# Fitting a minibinder to a bacterial helix-turn-helix regulator

How can a small helical protein cover a surface where greasy side chains lie among charged ones? This site on a bacterial helix-turn-helix transcriptional regulator mixes aromatic rings, leucines and methionines with glutamate and arginines. Burying nonpolar surface is generally favorable, but a polar group stripped of its water needs a new partner.

Target sequence: MQRHCQHLCERFQLAMELLARPWNGLIVATLEEGPLRFGELAERVEGIGDRMLSSRLKELEAGGVLVREVEPGPPVRVRYRLTPAGEGFRAVLDSISRWGEQLEQGRRSAGGASARAPRRARAAAGARAARQP

The starting binder has 82 residues and three helices: SNVDLVLFLINMFRDNEERLIRFIRRMSRGGDPEDRRQVRALRRALRELREARRYFEDMRDRGEDLTEEQLLAAIAALVLNV

The two are predicted to dock like this:
């Protein structure tokens, strides 16, 4: 039991150590629709400050999840884009979006009384179809 | 084996809550106004992680099996924190 799970758990733990740090998963999710500038990320990633965003982007780039692209000018433009490794998170977002749609449809049909999935799962689903939580 | 997976997820939630608590404590030691705003967001995220963990603990207590979508939702809740 313990042994057959251990190798998979190590790879899962490695991924979680990177993506489960505050804001890292939200940054990746925000970039799923395409490359963005620093200011656009700062506006879209709720609650993050500029110093923290800069630090997180460096971590995610060092981890191979995204790259910083410089487009020559005038003016010079800088954007952040997911690598193919970073794009791999899409399957998780697609599944949570489907669950969020089911919850939204159930709330509309039932007239309001329903069991609630975690707010973060609903927010991720909303990000794909609509911006609002 | 599904019971083992549910217990594994519950433990991942607990580990992430502990990490978040330590992170909040570290940021709270500074006097930076930006850190204070971020701490408020992190405390909200901590409450949401706890609610997610309780949701899966309730499933475990009722003997319900995880679906693939619920597994992926649990992972999303762990990684899409603010």

All structures and outcomes here are computed with a structural model, so they are plausible but untested by experiment. Each mutant is made from, and compared with, the best design so far, called the parent. Substitutions always refer to the binder.

## D32N, L49M and L72A

What happens with D32N in a loop, L49M in helix 2 and L72A in helix 3?

Prediction: The mutant ranks lower, and the parent stays. In the parent, binder Asp32 forms a salt bridge with target Arg51, binder Leu72 rests against target Ser95, and binder Leu49 has no steady target partner. The mutant cannot be placed reliably, so the lost charge and lost bulk are only possible causes.

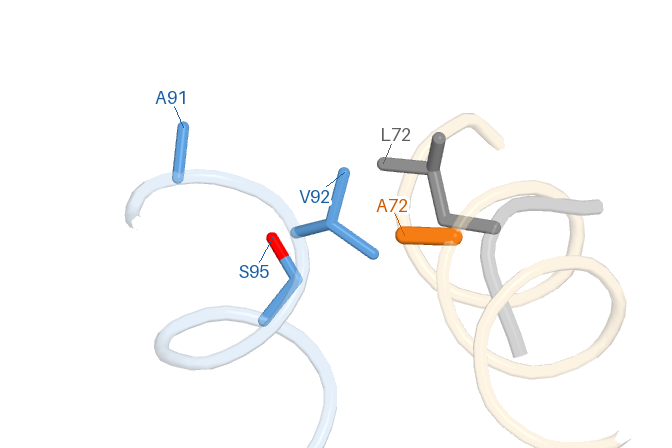
L72A beside target Ala91, Val92 and Ser95, with the old side chain gray, the new one orange and target residues blue. The close-ups each come from a single predicted structure, whose polar contacts are dashed; the description keeps to bonds found in a majority of the models.

## R19F, L80F and N81T

How does the binder fare with R19F in helix 1, L80F in helix 3 and N81T just beyond it?

Prediction: Predicted affinity rises, and this mutant becomes the parent. Binder Arg19 only grazes target Glu17, whereas Phe19 lies against target Pro22, Trp23 and Met52, a nonpolar patch well suited to an aromatic ring.

The binder shifts. Its residue 80 keeps target Leu93 and gains Ala124 but leaves Gly25, Leu26 and Phe89, while its residue 81 trades backbone hydrogen bonds for contact with target Arg120. The ring at 19 may drive the gain, but no substitution is isolated.

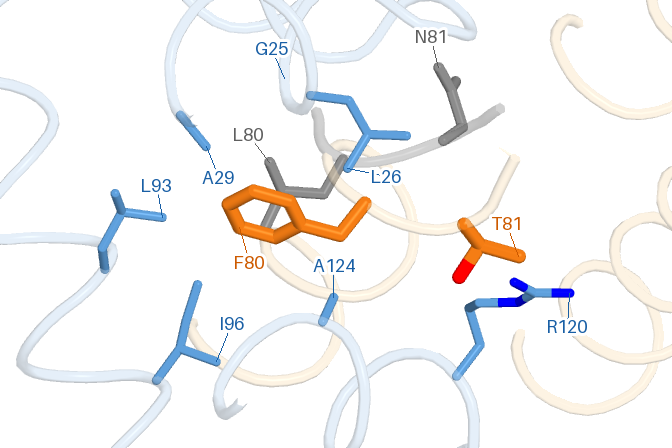
L80F and N81T among target Gly25, Leu26, Leu93, Arg120 and Ala124.

## M12L, D15R and F23M

What do M12L, D15R and F23M, all in helix 1, do together?

Prediction: They lower predicted affinity and are dropped. Binder Arg15 gains a salt bridge with target Glu17, and Leu12 keeps methionine's partners, target Met16 and Glu17. However, binder residue 23 loses target Trp23, retaining only Met52, and binder Leu5 and Gln38 also lose contacts. These losses may outweigh the new charge pair.

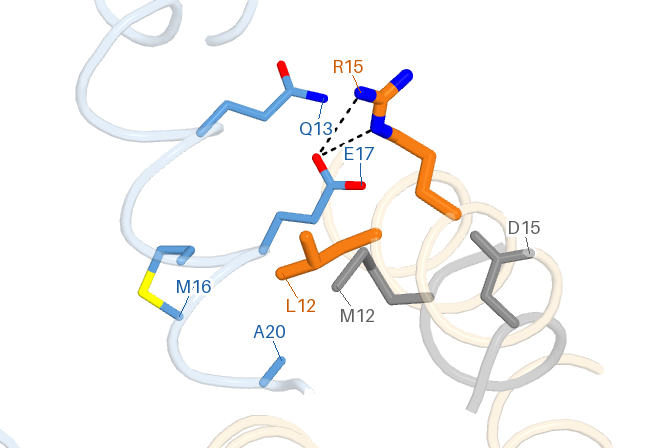
M12L and D15R with target Gln13, Met16, Glu17 and Ala20.

## V79L

What does the extra carbon of V79L do in helix 3?

Prediction: The mutant ranks higher and is carried forward. Like valine, binder Leu79 touches target Leu19, Ala20 and Gly25, but it also reaches Phe89. Binder Phe80 now meets that target ring too. The longer side chain probably fills this hydrophobic recess more completely.

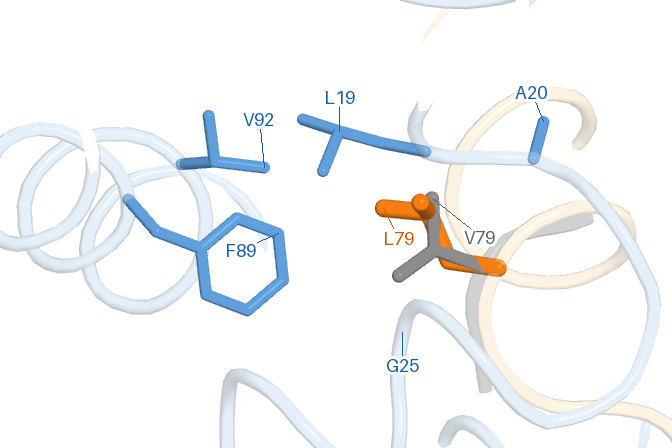
V79L amid target Leu19, Ala20, Gly25, Phe89 and Val92.

## Q38K, Y55D and A76N

What follows from Q38K and Y55D in helix 2 with A76N in helix 3?

Prediction: Predicted affinity falls sharply, so the parent is kept. Binder Lys38 still touches target Gly47 but lacks glutamine's hydrogen bond to its backbone. Binder residue 55 is marginal before and after, while Asn76 loses alanine's contact with target Ile96, perhaps because an amide suits that nonpolar neighbor poorly. The binder shifts, and its residues 69 and 73 leave target Trp99.

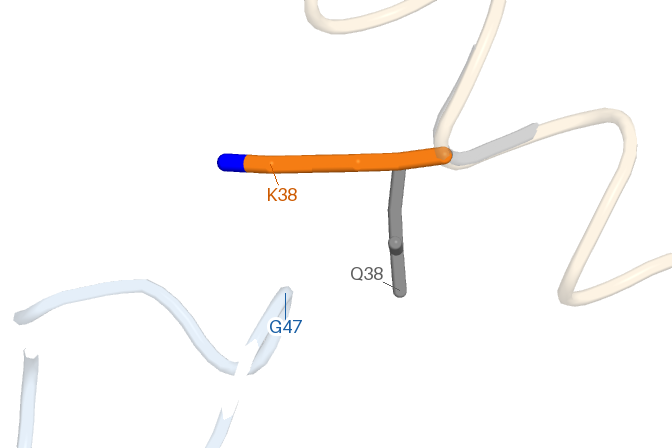
Q38K near target Gly47, with the old binder superimposed on the new pose.

## Q38R and E69Q

And if Q38R in helix 2 is paired with E69Q in helix 3?

Prediction: This pair ranks far lower and is discarded. Binder Arg38 preserves the hydrogen bond to target Gly47. Binder Glu69 lies against target Trp99 and hydrogen-bonds to it through the backbone, whereas Gln69 hardly reaches it. A looser hold on that ring may contribute, though the arginine cannot be cleared.

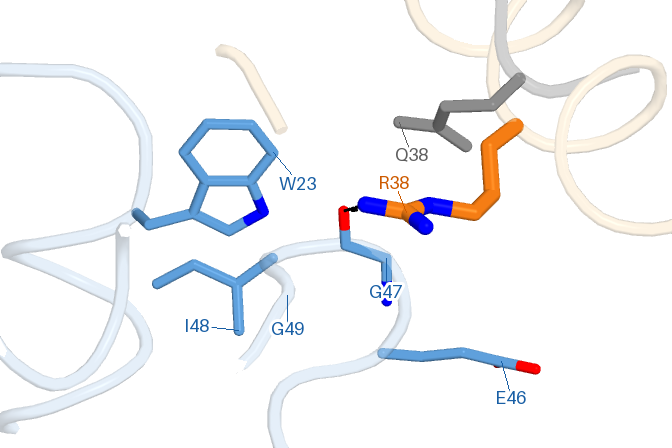
Q38R with target Trp23, Glu46, Gly47, Ile48 and Gly49.

## M12E and L71D

What is the effect of adding acids through M12E in helix 1 and L71D in helix 3?

Prediction: A large fall in predicted affinity leaves the parent in place. Binder Met12 covers target Met16, Glu17 and Ala20, and binder Leu71 skims target Phe12. No dependable bound arrangement emerges for the mutant. Repulsion from target Glu17 and the cost of burying charge are both plausible reasons.

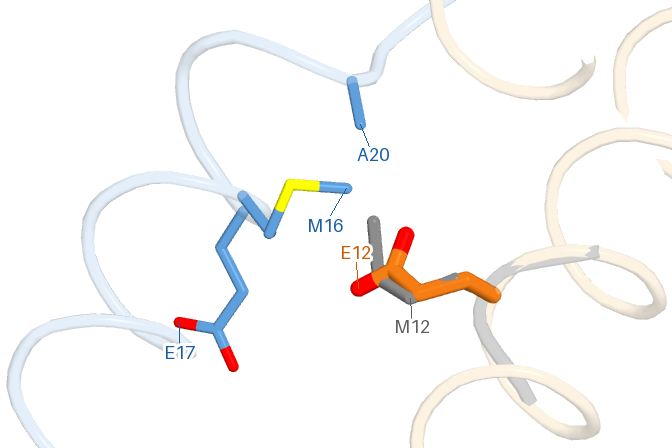
M12E overlaid on the parent's pose, beside target Met16, Glu17 and Ala20.

## F80Y

Does the hydroxyl added by F80Y in helix 3 matter?

Prediction: Yes, the mutant ranks far lower, and phenylalanine stays. Binder Phe80 contacts target Gly25, Leu26, Phe89, Leu93, Ala121 and Ala124. Tyrosine keeps only Leu93 of these and picks up target Arg122 as the binder moves. The largely nonpolar pocket probably has either no room or no partner for a hydroxyl.

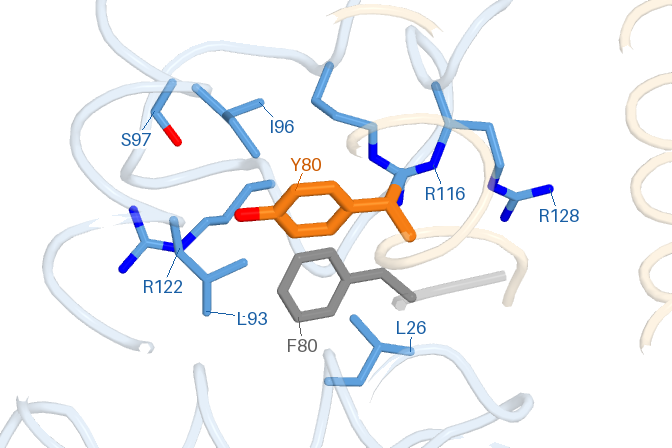
F80Y with target Leu26, Leu93, Ile96, Ser97 and Arg122.

## F13M, F80L and T81P

How do F13M in helix 1 and F80L and T81P near the C terminus affect the design?

Prediction: Predicted affinity falls steeply, and none is retained. Binder Phe13 has no steady target contact, and Thr81 only brushes target Arg120. The mutant's placement is uncertain. Leucine at 80 gives up the pocket-filling ring, and proline may distort the end of helix 3, but their effects cannot be separated.

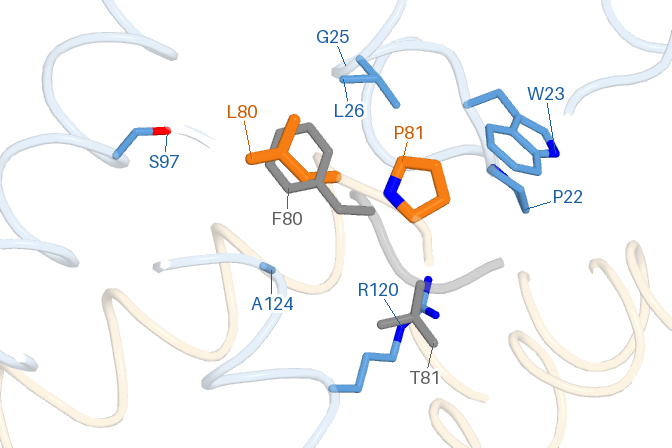
F80L and T81P near target Pro22, Trp23, Gly25, Leu26 and Arg120.

## D15R and A73M

What happens when D15R in helix 1 accompanies A73M in helix 3?

Prediction: The combination ranks higher and becomes the parent. Binder Met73 keeps alanine's contact with target Trp99 and extends to Arg116, plausibly burying more surface. Binder Arg15 just reaches target Glu17, where aspartate has no steady contact, so a better charge match could also help. Neither substitution can claim the gain alone.

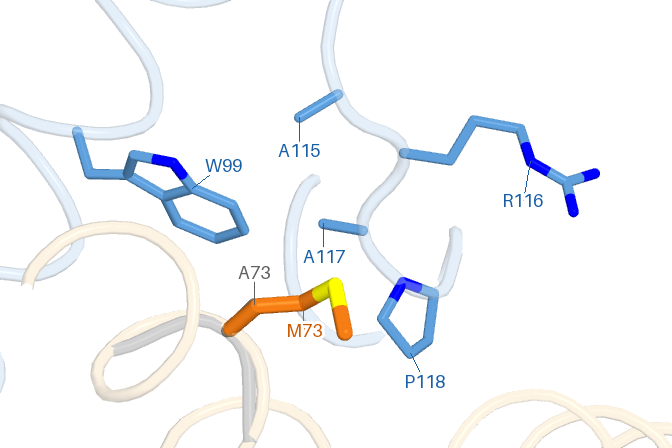
A73M beside target Trp99, Arg116 and Pro118.

## V82F

What does V82F do at the binder's C terminus?

Prediction: It lowers predicted affinity greatly, so valine remains. Binder Val82 nestles against target Pro22 and Trp23, with its backbone hydrogen-bonded to target Arg120. Phenylalanine holds only Trp23, and binder Leu79 and Phe80 lose target Gly25 and Leu26, respectively. The ring seems too bulky to fit without unsettling its neighbors.

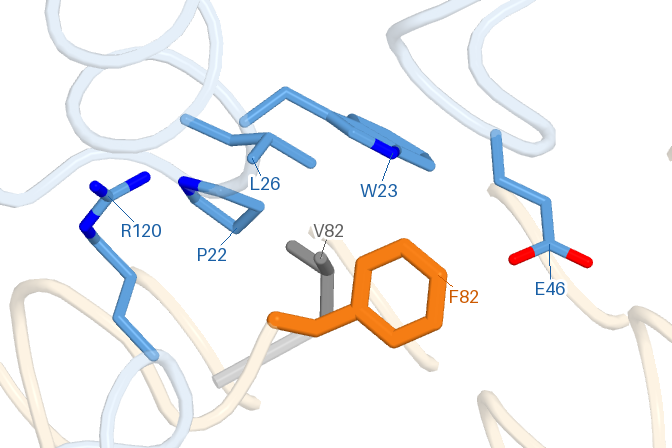
V82F with target Pro22, Trp23, Leu26, Glu46 and Arg120.

## F8M, Q38M and M73A

How does a mutant with F8M, Q38M and M73A, one in each helix, compare?

Prediction: It ranks far lower and is set aside. In the parent, binder Phe8 spans target Phe12, Gln13, Met16 and Glu17. The substitutions remove that ring, the amide that bonds to target Gly47 and the side chain that reaches target Arg116. Any could matter, and the modelled complex is too uncertain to say which.

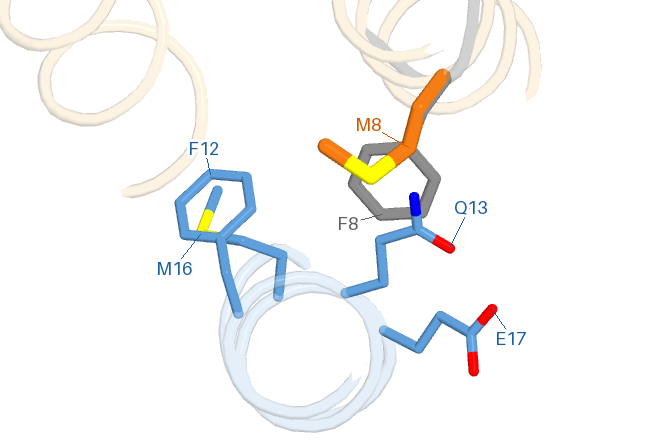
F8M overlaid on the parent's pose, with target Phe12, Gln13, Met16 and Glu17.

## L9M

What difference does L9M make in helix 1?

Prediction: Predicted affinity is essentially unchanged, and the parent keeps leucine. Binder Leu9 has no steady target partner, while Met9 reaches target Phe12 in a shifted pose. An added contact need not bring a net gain, perhaps because ordering a flexible side chain has a cost.

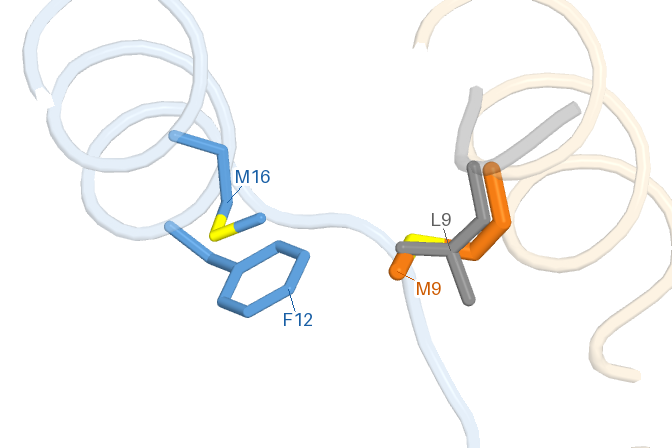
L9M near target Phe12 and Met16.

## F23M, E69F and L79I

What comes of F23M in helix 1 with E69F and L79I in helix 3?

Prediction: The result ranks far below the parent and is not kept. Binder Phe69 adds target Leu103 to the existing Trp99 contact. Meanwhile, binder residue 23 keeps target Trp23 but loses Met52, and binder residue 79 loses target Leu19. The missing ring at 23 and isoleucine's different branching may cost more than the new contact returns.

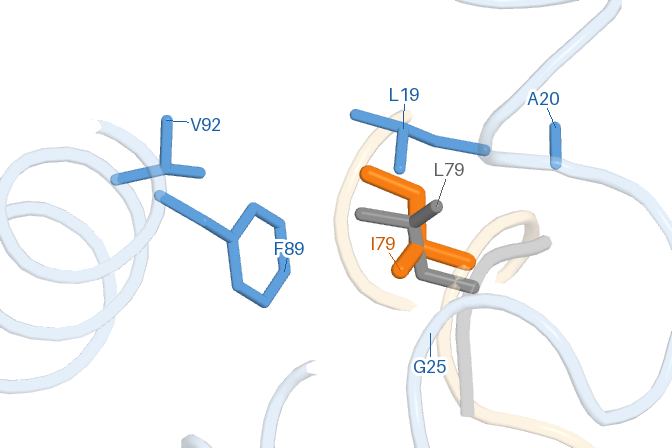
L79I amid target Leu19, Ala20, Gly25, Phe89 and Val92.

## L5I, R44Q and A45M

Where do L5I in helix 1 and R44Q and A45M in helix 2 leave the design?

Prediction: Predicted affinity falls a long way, and the parent stands. Binder Leu5 rests on target Phe12, whereas Ile5 merely grazes target Cys9. Binder positions 44 and 45 lack steady target contacts before and after. The binder shifts, its Leu20, Ala76 and Leu79 losing contacts, but the local changes do not clearly explain so large a fall.

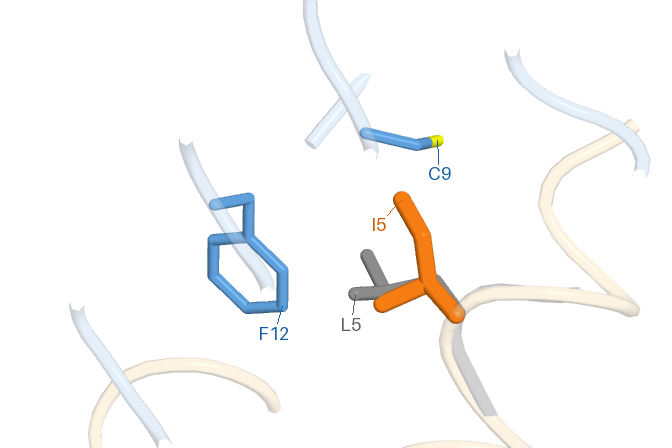
L5I near target Cys9 and Phe12, with the old binder superimposed on the new pose.

## L78V

What does the shorter side chain of L78V do in helix 3?

Prediction: The mutant ranks lower, so leucine is retained. Binder Val78 still meets target Met16 and adds Ala20, but the pose changes, and binder Leu79 exchanges target Gly25 for Met16. The contacts alone give no clear reason. Valine's weaker preference for helices may play a part.

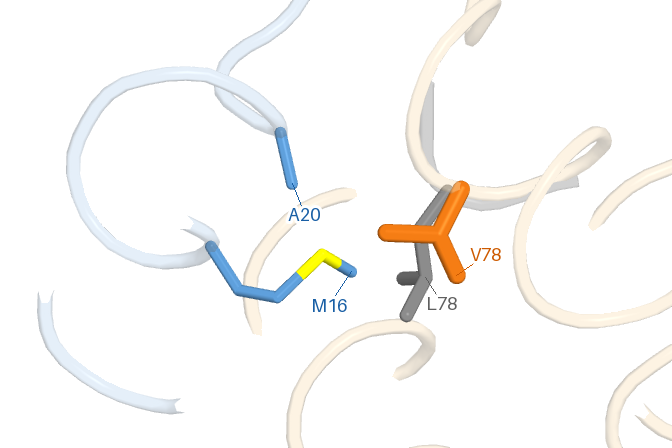
L78V beside target Met16 and Ala20.

## E48L and L78R

What if E48L removes a charge from helix 2 while L78R adds one to helix 3?

Prediction: Predicted affinity falls heavily, and both are dropped. Binder Glu48 only skims target Pro118 and Arg119, while binder Leu78 sits against target Met16. The mutant has no trustworthy docked position. A charge in that nonpolar contact is a likely burden, although losing an acid near the target's arginines could also count.

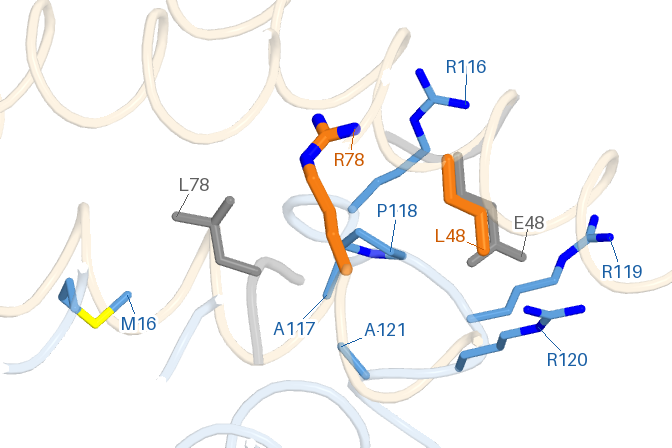
L78R and E48L overlaid on the parent's pose, with target Met16, Pro118, Arg119 and Arg120.

## V82E

How does the binder respond to V82E at its tip?

Prediction: It ranks far lower, and the parent is unchanged. Binder Val82 fits against the rings of target Pro22 and Trp23, but with glutamate the complex cannot be modelled with confidence. Even with target Arg120 nearby, this position appears to prefer a compact nonpolar side chain.

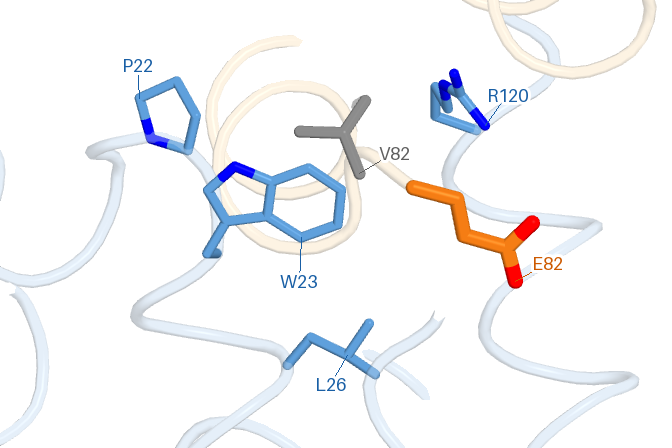
V82E with target Pro22, Trp23, Leu26 and Arg120.

## F8M, L42E and A45G

What results from F8M in helix 1 with L42E and A45G in helix 2?

Prediction: Predicted affinity is much lower, and the substitutions are not adopted. The binder loses the ring that lies across target Phe12 and Met16, and an acid replaces the leucine touching target Trp23. Glycine at 45, a position without steady target contact, may loosen the helix. With no reliable pose, these remain possible causes only.

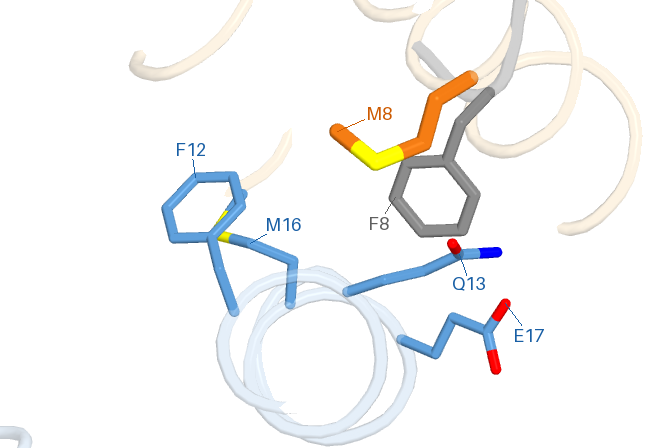
F8M beside target Phe12, Gln13, Met16 and Glu17.

## What does this target want from a binder?

The best design carries R19F, L80F, N81T, V79L, D15R and A73M. It ranks far higher than the start, and its interface is predicted with confidence.

Final sequence: SNVDLVLFLINMFRRNEEFLIRFIRRMSRGGDPEDRRQVRALRRALRELREARRYFEDMRDRGEDLTEEQLLMAIAALLFTV

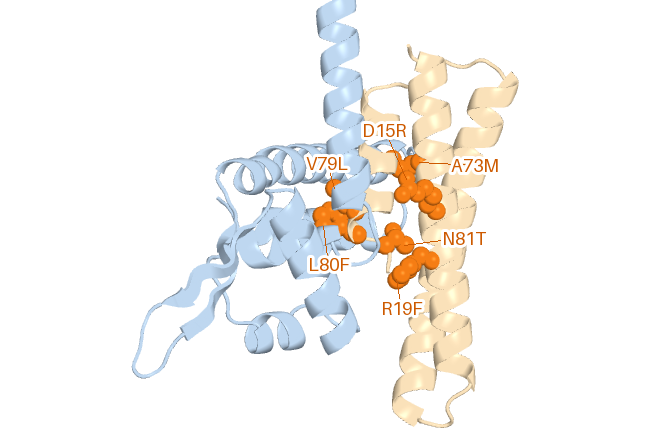
The whole final complex, with the target pale blue, the binder pale orange and side chains that differ from the start as orange spheres.

The predictions favor a closely fitted hydrophobic surface, with the clearest evidence coming from single substitutions near the binder's C terminus. They favor leucine at 78 against target Met16, leucine at 79 reaching target Leu19 and Phe89, phenylalanine at 80 among target Leu26, Phe89 and Leu93, and a compact valine at 82 against target Pro22 and Trp23.

Support elsewhere is less direct, because the substitutions come in groups. The favored binder has aromatic rings at 8, over target Phe12 and Met16, and at 19 and 23, around target Trp23 and Met52. Its nonpolar Met12, Leu42, Met73 and Ala76 meet target Met16, Trp23, Trp99 and Ile96, respectively, and its Gln38 hydrogen-bonds to the backbone of target Gly47.

The predictions disfavor charges at these nonpolar contacts, a hydroxyl on the ring at 80, an aromatic ring at 82, and valine in place of leucine at 78 or 79. A new salt bridge or added contact does not by itself ensure higher predicted affinity, especially when existing packing is lost along the way.